The binder covers a patch of strands and loops on a pentapeptide repeat protein from Gemella, where aromatic and aliphatic side chains lie among charged ones. The binder is a nanobody, numbered sequentially along its chain rather than by an antibody convention. Every structure here, and every gain, loss or tie, is a computational estimate rather than a measurement.

Target: MRRANLQYANIKGAKLYAAVLEGANLKNIIFDNKTEYYKLYCPEQGAFIAYKKGLNNRIIKLLIPSDSKRVSSTRNCCRCDKAKVLEIKNFEGTIFYDEAWSTVAEDFCYKLGEWIYAGNFNEDRWYDSTGGIHFWMTEEEAKNIKNKRCRR

Starting binder: QVQLQESGGGLVQPGGSLRLSCAASGRTFSFAGVSWFRQAPGKEREFVATASLYTDYAFYADSVQGRFTVSRDNAKNTVYLQMNSLKPEDTAVYYCAINRSTPSGKDEQYWGQGTQVTVSS

Backbone model:
């Protein structure tokens, strides 16, 4: 469905997981509360806690502040333009670390207590592998990432 | 360099309490969290408890859940392990540990020398 013209399409009750909506025309699309993955997977407003995995299986706990831009496409992976690093730990939750390196951006390091910013944040939610700080809503989702499109 | 020193161990009767301290020196304060381990004679070192120094997260081994509590005093660069309702099976040398990343990106794990806890009639 990339670059498809879906203007006025009825997607009530559609199961959109992993659907490719990049570049699609969604103007006046008809959806309902049963249309899966059309709403944001993360909270649309307010501050919340999120998670991601760094190099060496370090779990990074993030604060996504209320003024952070946030989007998600048709998967559980989300993106934001800023976050604060609250905690870095091993998978078992028994050891804490002061840093964790990105698994995909070789020069990027998450440092405990610091704010991080994505100046290249892309507000077009239907692009999965694009600019932003990627995150998941639960530790378990972050630990079990298998889709490379969401690993940024 | 960061150095860790445990203290507060000793001999206590079953049902008693002890408070262990883990003091850090060599820096003002910069731990991500502190983990407590113990090793009884003839056994492997086992995890006891951990706490984040930035959030309210704490996690305890099943064998100590509800009896042990981790707390901290940031002004003193000290973390505490409050041990209540002690049992003979809690007898061990107790260690605190932290992990730090080096400029080279490798982990450095720092351990204290340990403090003996003996729970006996």
């Amino acid at each position: 469905m990339r670059r498809a013209n879906l203007q006025y399409a009825n997607i009530k009750g559609a199961k959109l997981y992993a659907a490719v909506l990049e570049g699609a025309n969604l103007k006046n699309i008809i959806f309902d509360n049963k249309t899966e993955y059309y709403k944001l997977y993360c909270p649309e407003q307010g501050a919340f806690i999120a998670y991601k995995k760094g190099l060496n299986n370090r779990i990074i706990k993030l604060l996504i502040p209320s003024d952070s831009k946030r989007v998600s496409s048709t998967r559980n992976c989300c993106r934001c333009d800023k976050a604060k690093v609250l905690e870095i730990k091993n998978f078992e939750g028994t050891i804490f670390y002061d840093e964790a390196w990105s698994t995909v951006a070789e020069d990027f390091c998450y440092k405990l207590g610091e704010w991080i910013y994505a100046g290249n944040f892309n507000e077009d939610r239907w692009y999965d592998s694009t600019g932003g700080i990627h995150f998941w809503m639960t530790e378990e989702e972050a630990k079990n990432i298998k889709n490379k499109r969401c690993r940024r | 360099q960061v150095q860790l020193q445990e203290s507060g161990g000793g001999l206590v009767q079953p049902g008693g309490s002890l408070r262990l301290s883990c003091a850090a020196s060599g820096r003002t304060f910069s731990f991500a969290g502190v983990s407590w381990f113990r090793q009884a004679p003839g056994k492997e070192r086992e995890f006891v408890a951990t706490a984040s120094l930035y959030t309210d997260y704490a996690f305890y081994a099943d064998s100590v859940q509800g009896r042990f509590t981790v707390s901290r005093d940031n002004a003193k660069n000290t973390v505490y392990l409050q041990m209540n309702s002690l049992k003979p099976e809690d007898t061990a040398v107790y260690y605190c540990a932290i992990n730090r990343s080096t400029p080279s990106g490798k982990d450095e794990q720092y351990w204290g020398q340990g403090t003996q806890v003996t729970v006996s009639s």

The binder's three loops, CDR1, CDR2 and CDR3, gather around the target's T94 to D98. Each step mutates the working design, the best binder so far.

Step 1. How do A51V and E108Y affect recognition? A51 in CDR2 grazes target F96, while E108 in CDR3 has no stable partner.

Result: Predicted recognition improves, and both mutations stay. Neither residue gains a contact. Elsewhere, binder A32, Y54 and F59 pick up packing, while T55 and Y57 lose hydrogen bonds, so the benefit may be indirect.

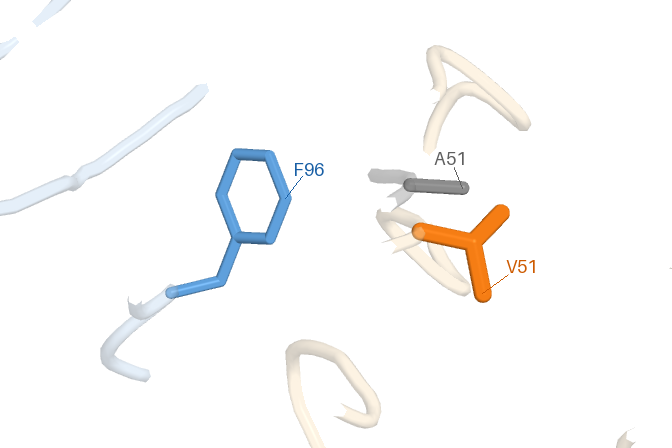
A51V beside target F96, with the old side chain gray, the new one orange and the target blue. Each close-up shows one of several predicted models, with close polar atoms joined by dashes; the text goes by what most predictions agree on, which may be fewer bonds.

Step 2. Do G33D, S52A, S101A and G105K make a poorer binder? G33 brushes target F96, and S52 rests against it. In CDR3, S101 hydrogen-bonds to target D98, and G105 skims target E99 and W101.

Result: Yes, predicted binding is far worse, with no reliable placement on the target. Alanine lacks S101's hydrogen-bonding hydroxyl, and charged replacements for glycine may crowd the interface.

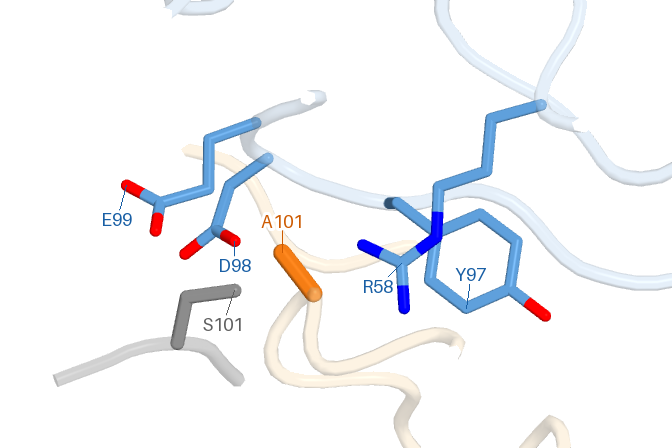
S101A laid onto the earlier pose, near target R58, D98 and E99.

Step 3. Which ranks higher, the working design or a variant with Y57R, F59K and Q109M? In CDR2, Y57 lightly contacts target E87 and F96, and F59 lies against target G93 and T94. Q109 grazes target I95.

Result: The variant is predicted to be stronger and becomes the working design. R57 forms a salt bridge with target E87, despite the like-charged target K61 nearby. K59 hydrogen-bonds to the backbone of target E92, and M109 settles against target I95. Long, basic side chains seem to suit this edge, though the credit is shared.

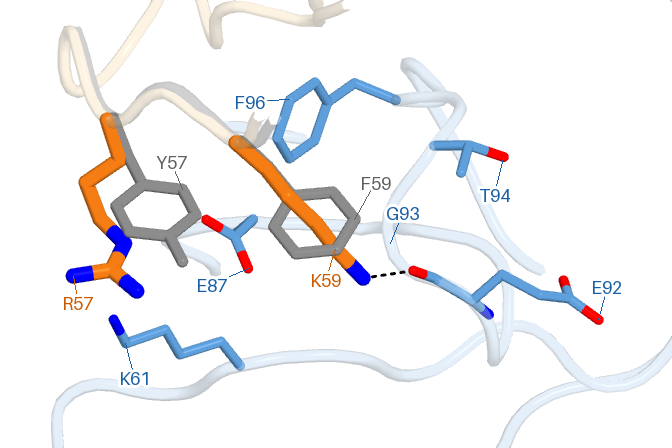
F59K and Y57R near target K61, E87, E92 and G93.

Step 4. Can we make A32G, V51A, R57Y and K59F without losing binding? A32 in CDR1 nestles against target F96, Y97 and D98, and V51 grazes target F96. R57 and K59 hold their new polar contacts.

Result: No, predicted binding drops. Y57 and F59 find packing, and Y57 a backbone hydrogen bond, but the salt bridge and the bond to target E92 disappear. Glycine also gives up A32's snug fit, which may add to the cost.

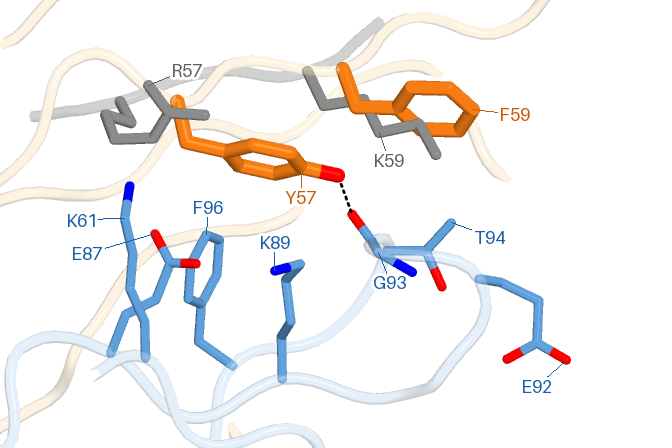
R57Y and K59F near target E87, K89, E92 and G93.

Step 5. Is S35F with Y54H and S101D better, worse or the same? S35 hydrogen-bonds to the backbone of target T94. Y54 in CDR2 bonds to target K84 and leans on target L86, L112 and G113. S101 bonds to target D98 and E99.

Result: Far worse in the prediction, with no dependable pose. Phenylalanine cannot make S35's bond, and aspartate would put negative charge beside two target acids.

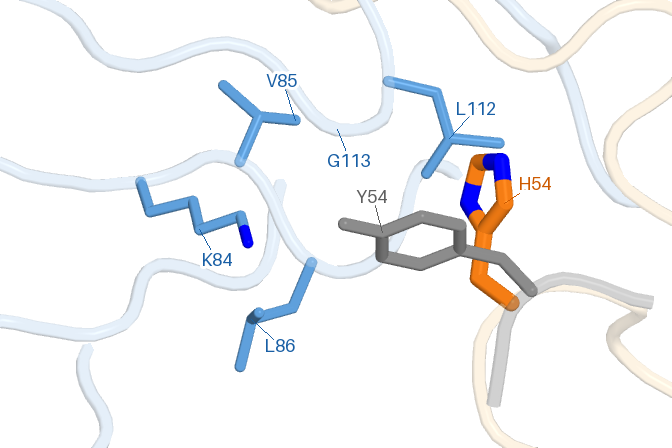
Y54H laid onto the earlier pose, near target K84, L86 and L112.

Step 6. How would Y54R, N99D and D107Q change the interaction? Y54 covers the target's leucines, N99 in CDR3 lies against target Y97, and D107 forms a salt bridge with target R58.

Result: They are predicted to weaken it greatly, leaving the pose uncertain. Glutamine cannot keep the salt bridge, and arginine probably sits poorly among leucines and near target K84.

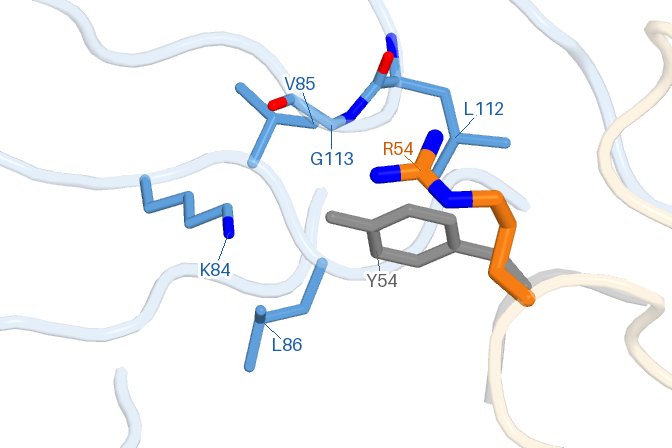
Y54R laid onto the earlier pose, near target K84, L86 and L112.

Step 7. What do V51T, N99T and R100K do to recognition? V51 brushes target F96, N99 meets target Y97, and R100 pairs with target D98.

Result: Predicted recognition suffers badly. Both threonines keep the old contacts, but K100 finds no lasting partner, and binder S101 loses its backbone bond to target D98. Positive charge alone may not replace arginine's reach and forked tip.

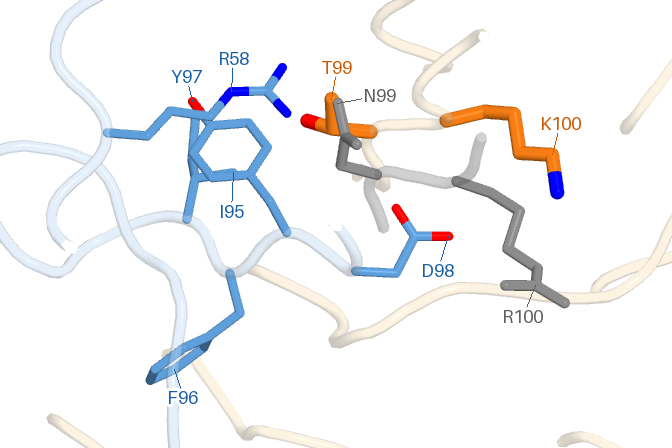
N99T and R100K near target Y97 and D98.

Step 8. Do S30G, F31I, A58T and S104R make a poorer binder? These positions span all three loops, and none holds a steady contact with the target.

Result: No, predicted binding is stronger, and all four join the working design. G30 only skims target D98 and the others remain unengaged, so the contacts don't explain the gain.

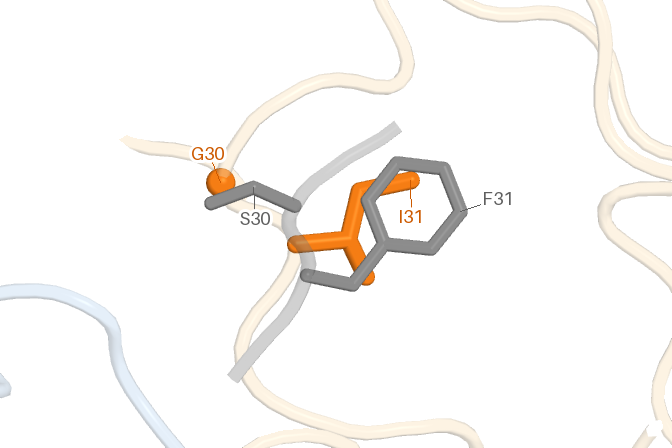
S30G and F31I, with no target residue close enough to draw.

Step 9. Which ranks higher, the working design or G33P with Y54F? G33 grazes target F96, and Y54 now rests on target L112 and G113.

Result: The working design is predicted to be far stronger, and the variant has no trustworthy pose. Proline could distort CDR1, or Y54's hydroxyl could matter; this pairing cannot separate the two.

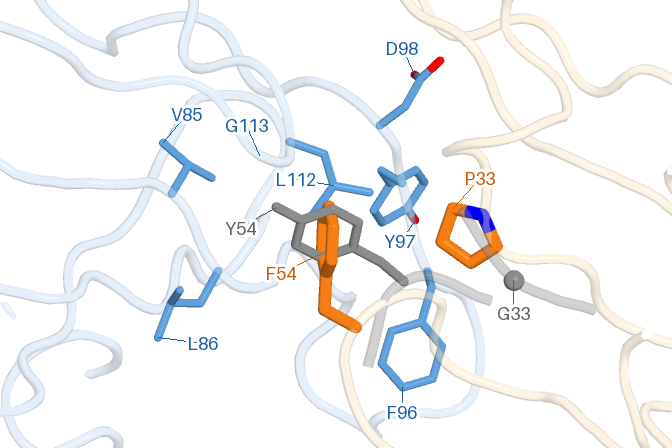
Y54F and G33P near target F96, L112 and G113.

Step 10. Can we make S35E and R100T without losing binding? S35 bonds to target T94's backbone, and R100 pairs with target D98.

Result: No, predicted binding falls sharply, and the pose is unresolved. Threonine cannot form the salt bridge, and glutamate, like phenylalanine before it, may be too large for S35's spot.

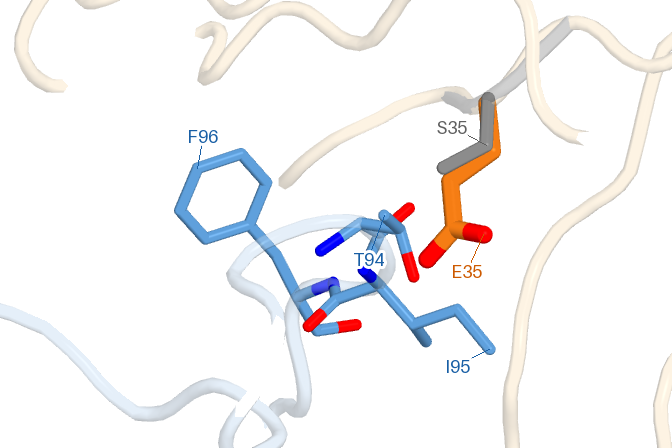
S35E laid onto the earlier pose, near target T94, I95 and F96.

Step 11. Is G30K with Y54H, R100F and M109T better, worse or the same? G30 skims target D98, Y54 leans on target L112 and G113, R100 pairs with target D98, and M109 rests against target I95.

Result: Far worse by prediction, with no reliable placement. Losing a salt bridge while shrinking two packing side chains is a plausible cause.

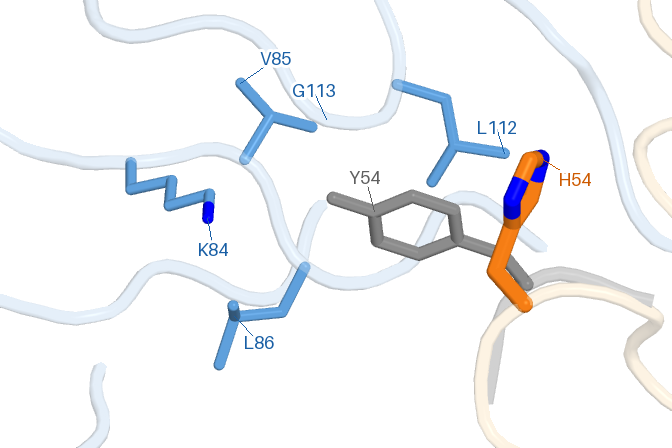
Y54H laid onto the earlier pose, near target L112 and G113.

Step 12. How would F29S, V51A, R57Y and N99L change the interaction? F29 has no stable target partner, V51 grazes target F96, R57 pairs with target E87, and N99 meets target Y97.

Result: They are expected to weaken it greatly. L99 adds contact with target I95, and Y57 bonds to target G93's backbone, but the salt bridge goes. These gains apparently cannot compensate, and F29S might also unsettle CDR1.

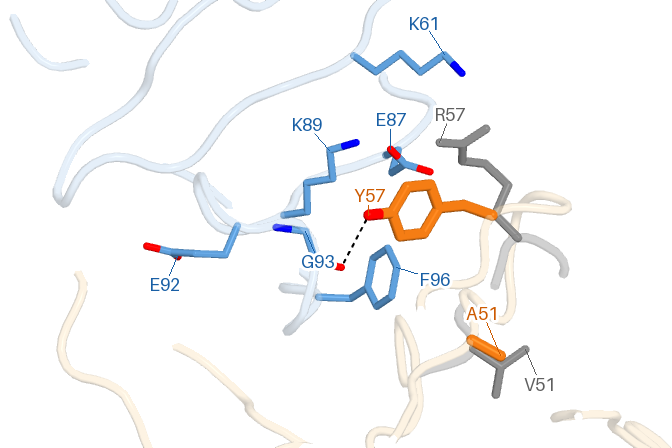
R57Y and V51A near target E87, G93 and F96.

Step 13. How do R57Y, S101D and M109Q affect recognition? R57 pairs with target E87, S101 bonds to target D98, and M109 lies against target I95.

Result: Predicted recognition suffers badly. D101 gains a salt bridge to target R58 but sits near the acidic target D98 and E99, and binder R100 loses its own bridge. Y57 meets only target F96, and Q109 merely brushes target I95. The new charge pair seems not to repay the repulsion and lost contacts.

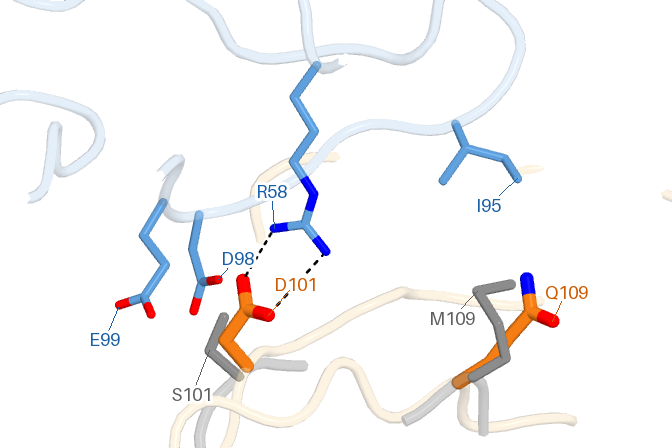
S101D and M109Q near target R58, I95, D98 and E99.

Step 14. Do A32L, S52Q, Y54N and D107Y make a poorer binder? A32 and S52 both sit against target F96, Y54 covers target L112 and G113, and D107 pairs with target R58.

Result: Yes, predicted binding is far poorer, with no dependable pose. Larger residues may crowd target F96, while Y54's ring and D107's charge are both lost.

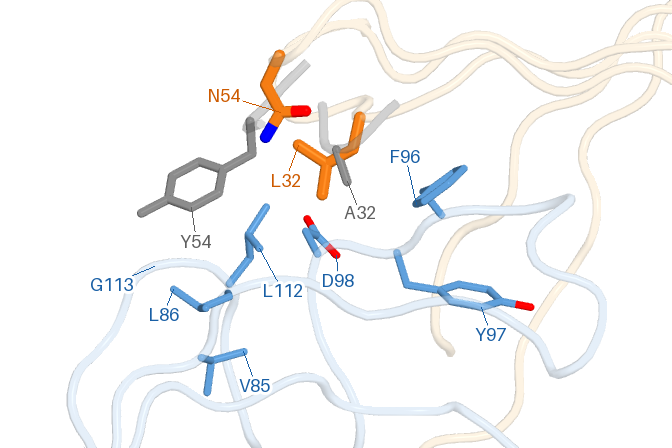
A32L and Y54N near target F96, Y97 and L112.

Step 15. Which ranks higher, the working design or S52I with R57Y? S52 touches target F96, and R57 pairs with target E87.

Result: The working design is predicted to be far stronger. I52 reaches target F96, Y97 and D98, and Y57 trades the salt bridge for a hydrogen bond and packing. Binder A32, T50 and Y54 each lose a contact, suggesting that the added bulk displaces its neighbors.

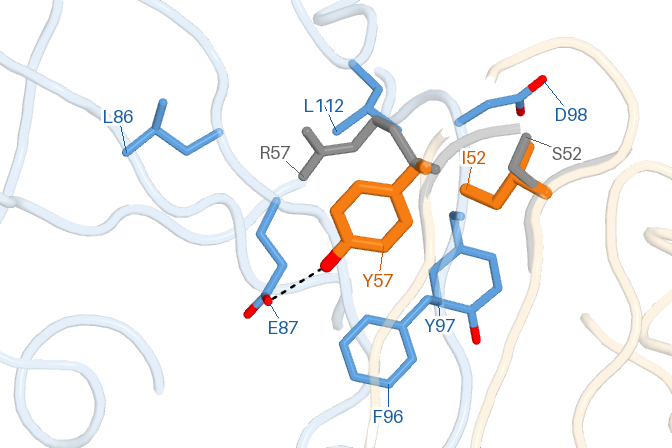
R57Y and S52I near target E87 and F96, with the old binder laid onto the new pose.

Step 16. Can we make Y54I and D107F without losing binding? Y54 rests on target L112 and G113, and D107 pairs with target R58.

Result: No, predicted binding drops steeply. I54 keeps only target L112, F107 just grazes target R58, and binder R100 loses its bridge too. Hydrophobic bulk seems a poor substitute for these charge pairs.

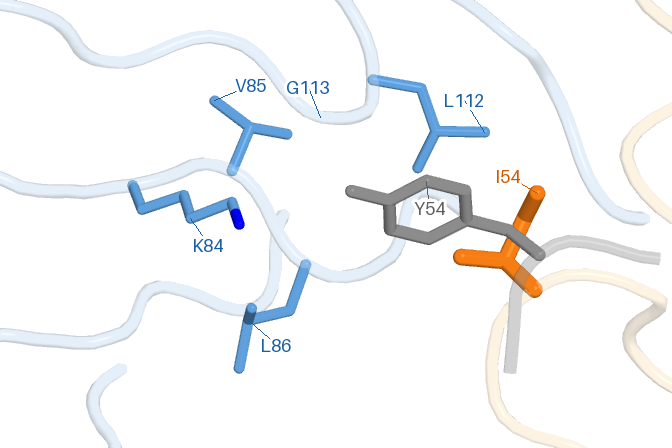
Y54I near target L112 and G113.

The best design comes from step 8 and carries the mutations of steps 1, 3 and 8. Its predicted binding is far better than the starting binder's, and its interface is modelled with confidence.

Final binder: QVQLQESGGGLVQPGGSLRLSCAASGRTFGIAGVSWFRQAPGKEREFVATVSLYTDRTKYADSVQGRFTVSRDNAKNTVYLQMNSLKPEDTAVYYCAINRSTPRGKDYMYWGQGTQVTVSS

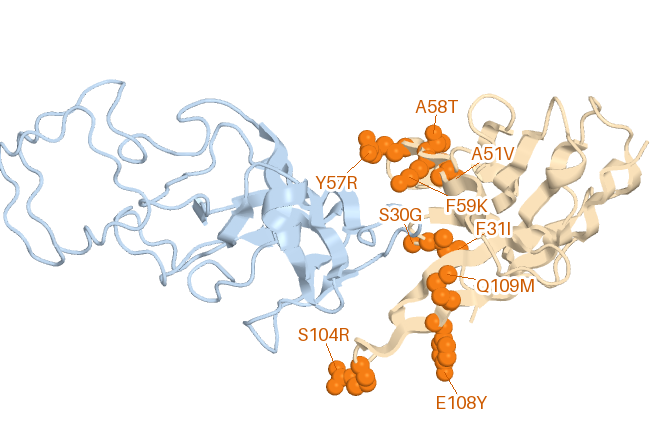
The final complex, with the target pale blue, the binder pale orange and the side chains that differ from the start as orange spheres.

Because mutations come in groups, what this target wants has to be inferred. The predictions favor small binder residues around target T94 and F96, namely A32, G33, S35 and S52. Hydrophobic contacts flank them, with binder F47 on target T94, F37 and M109 on target I95, and Y54 on target L112 and G113.

They also favor matched charges: binder R57 with target E87, R100 with target D98, and D107 with target R58. Binder K59 adds a hydrogen bond to the backbone of target E92, and the small, neutral S101 adds bonding to target D98. The changes to avoid, on these predictions, are bulk near target T94 and F96, an acid at binder position 101, replacing Y54, and trading a salt bridge for extra packing.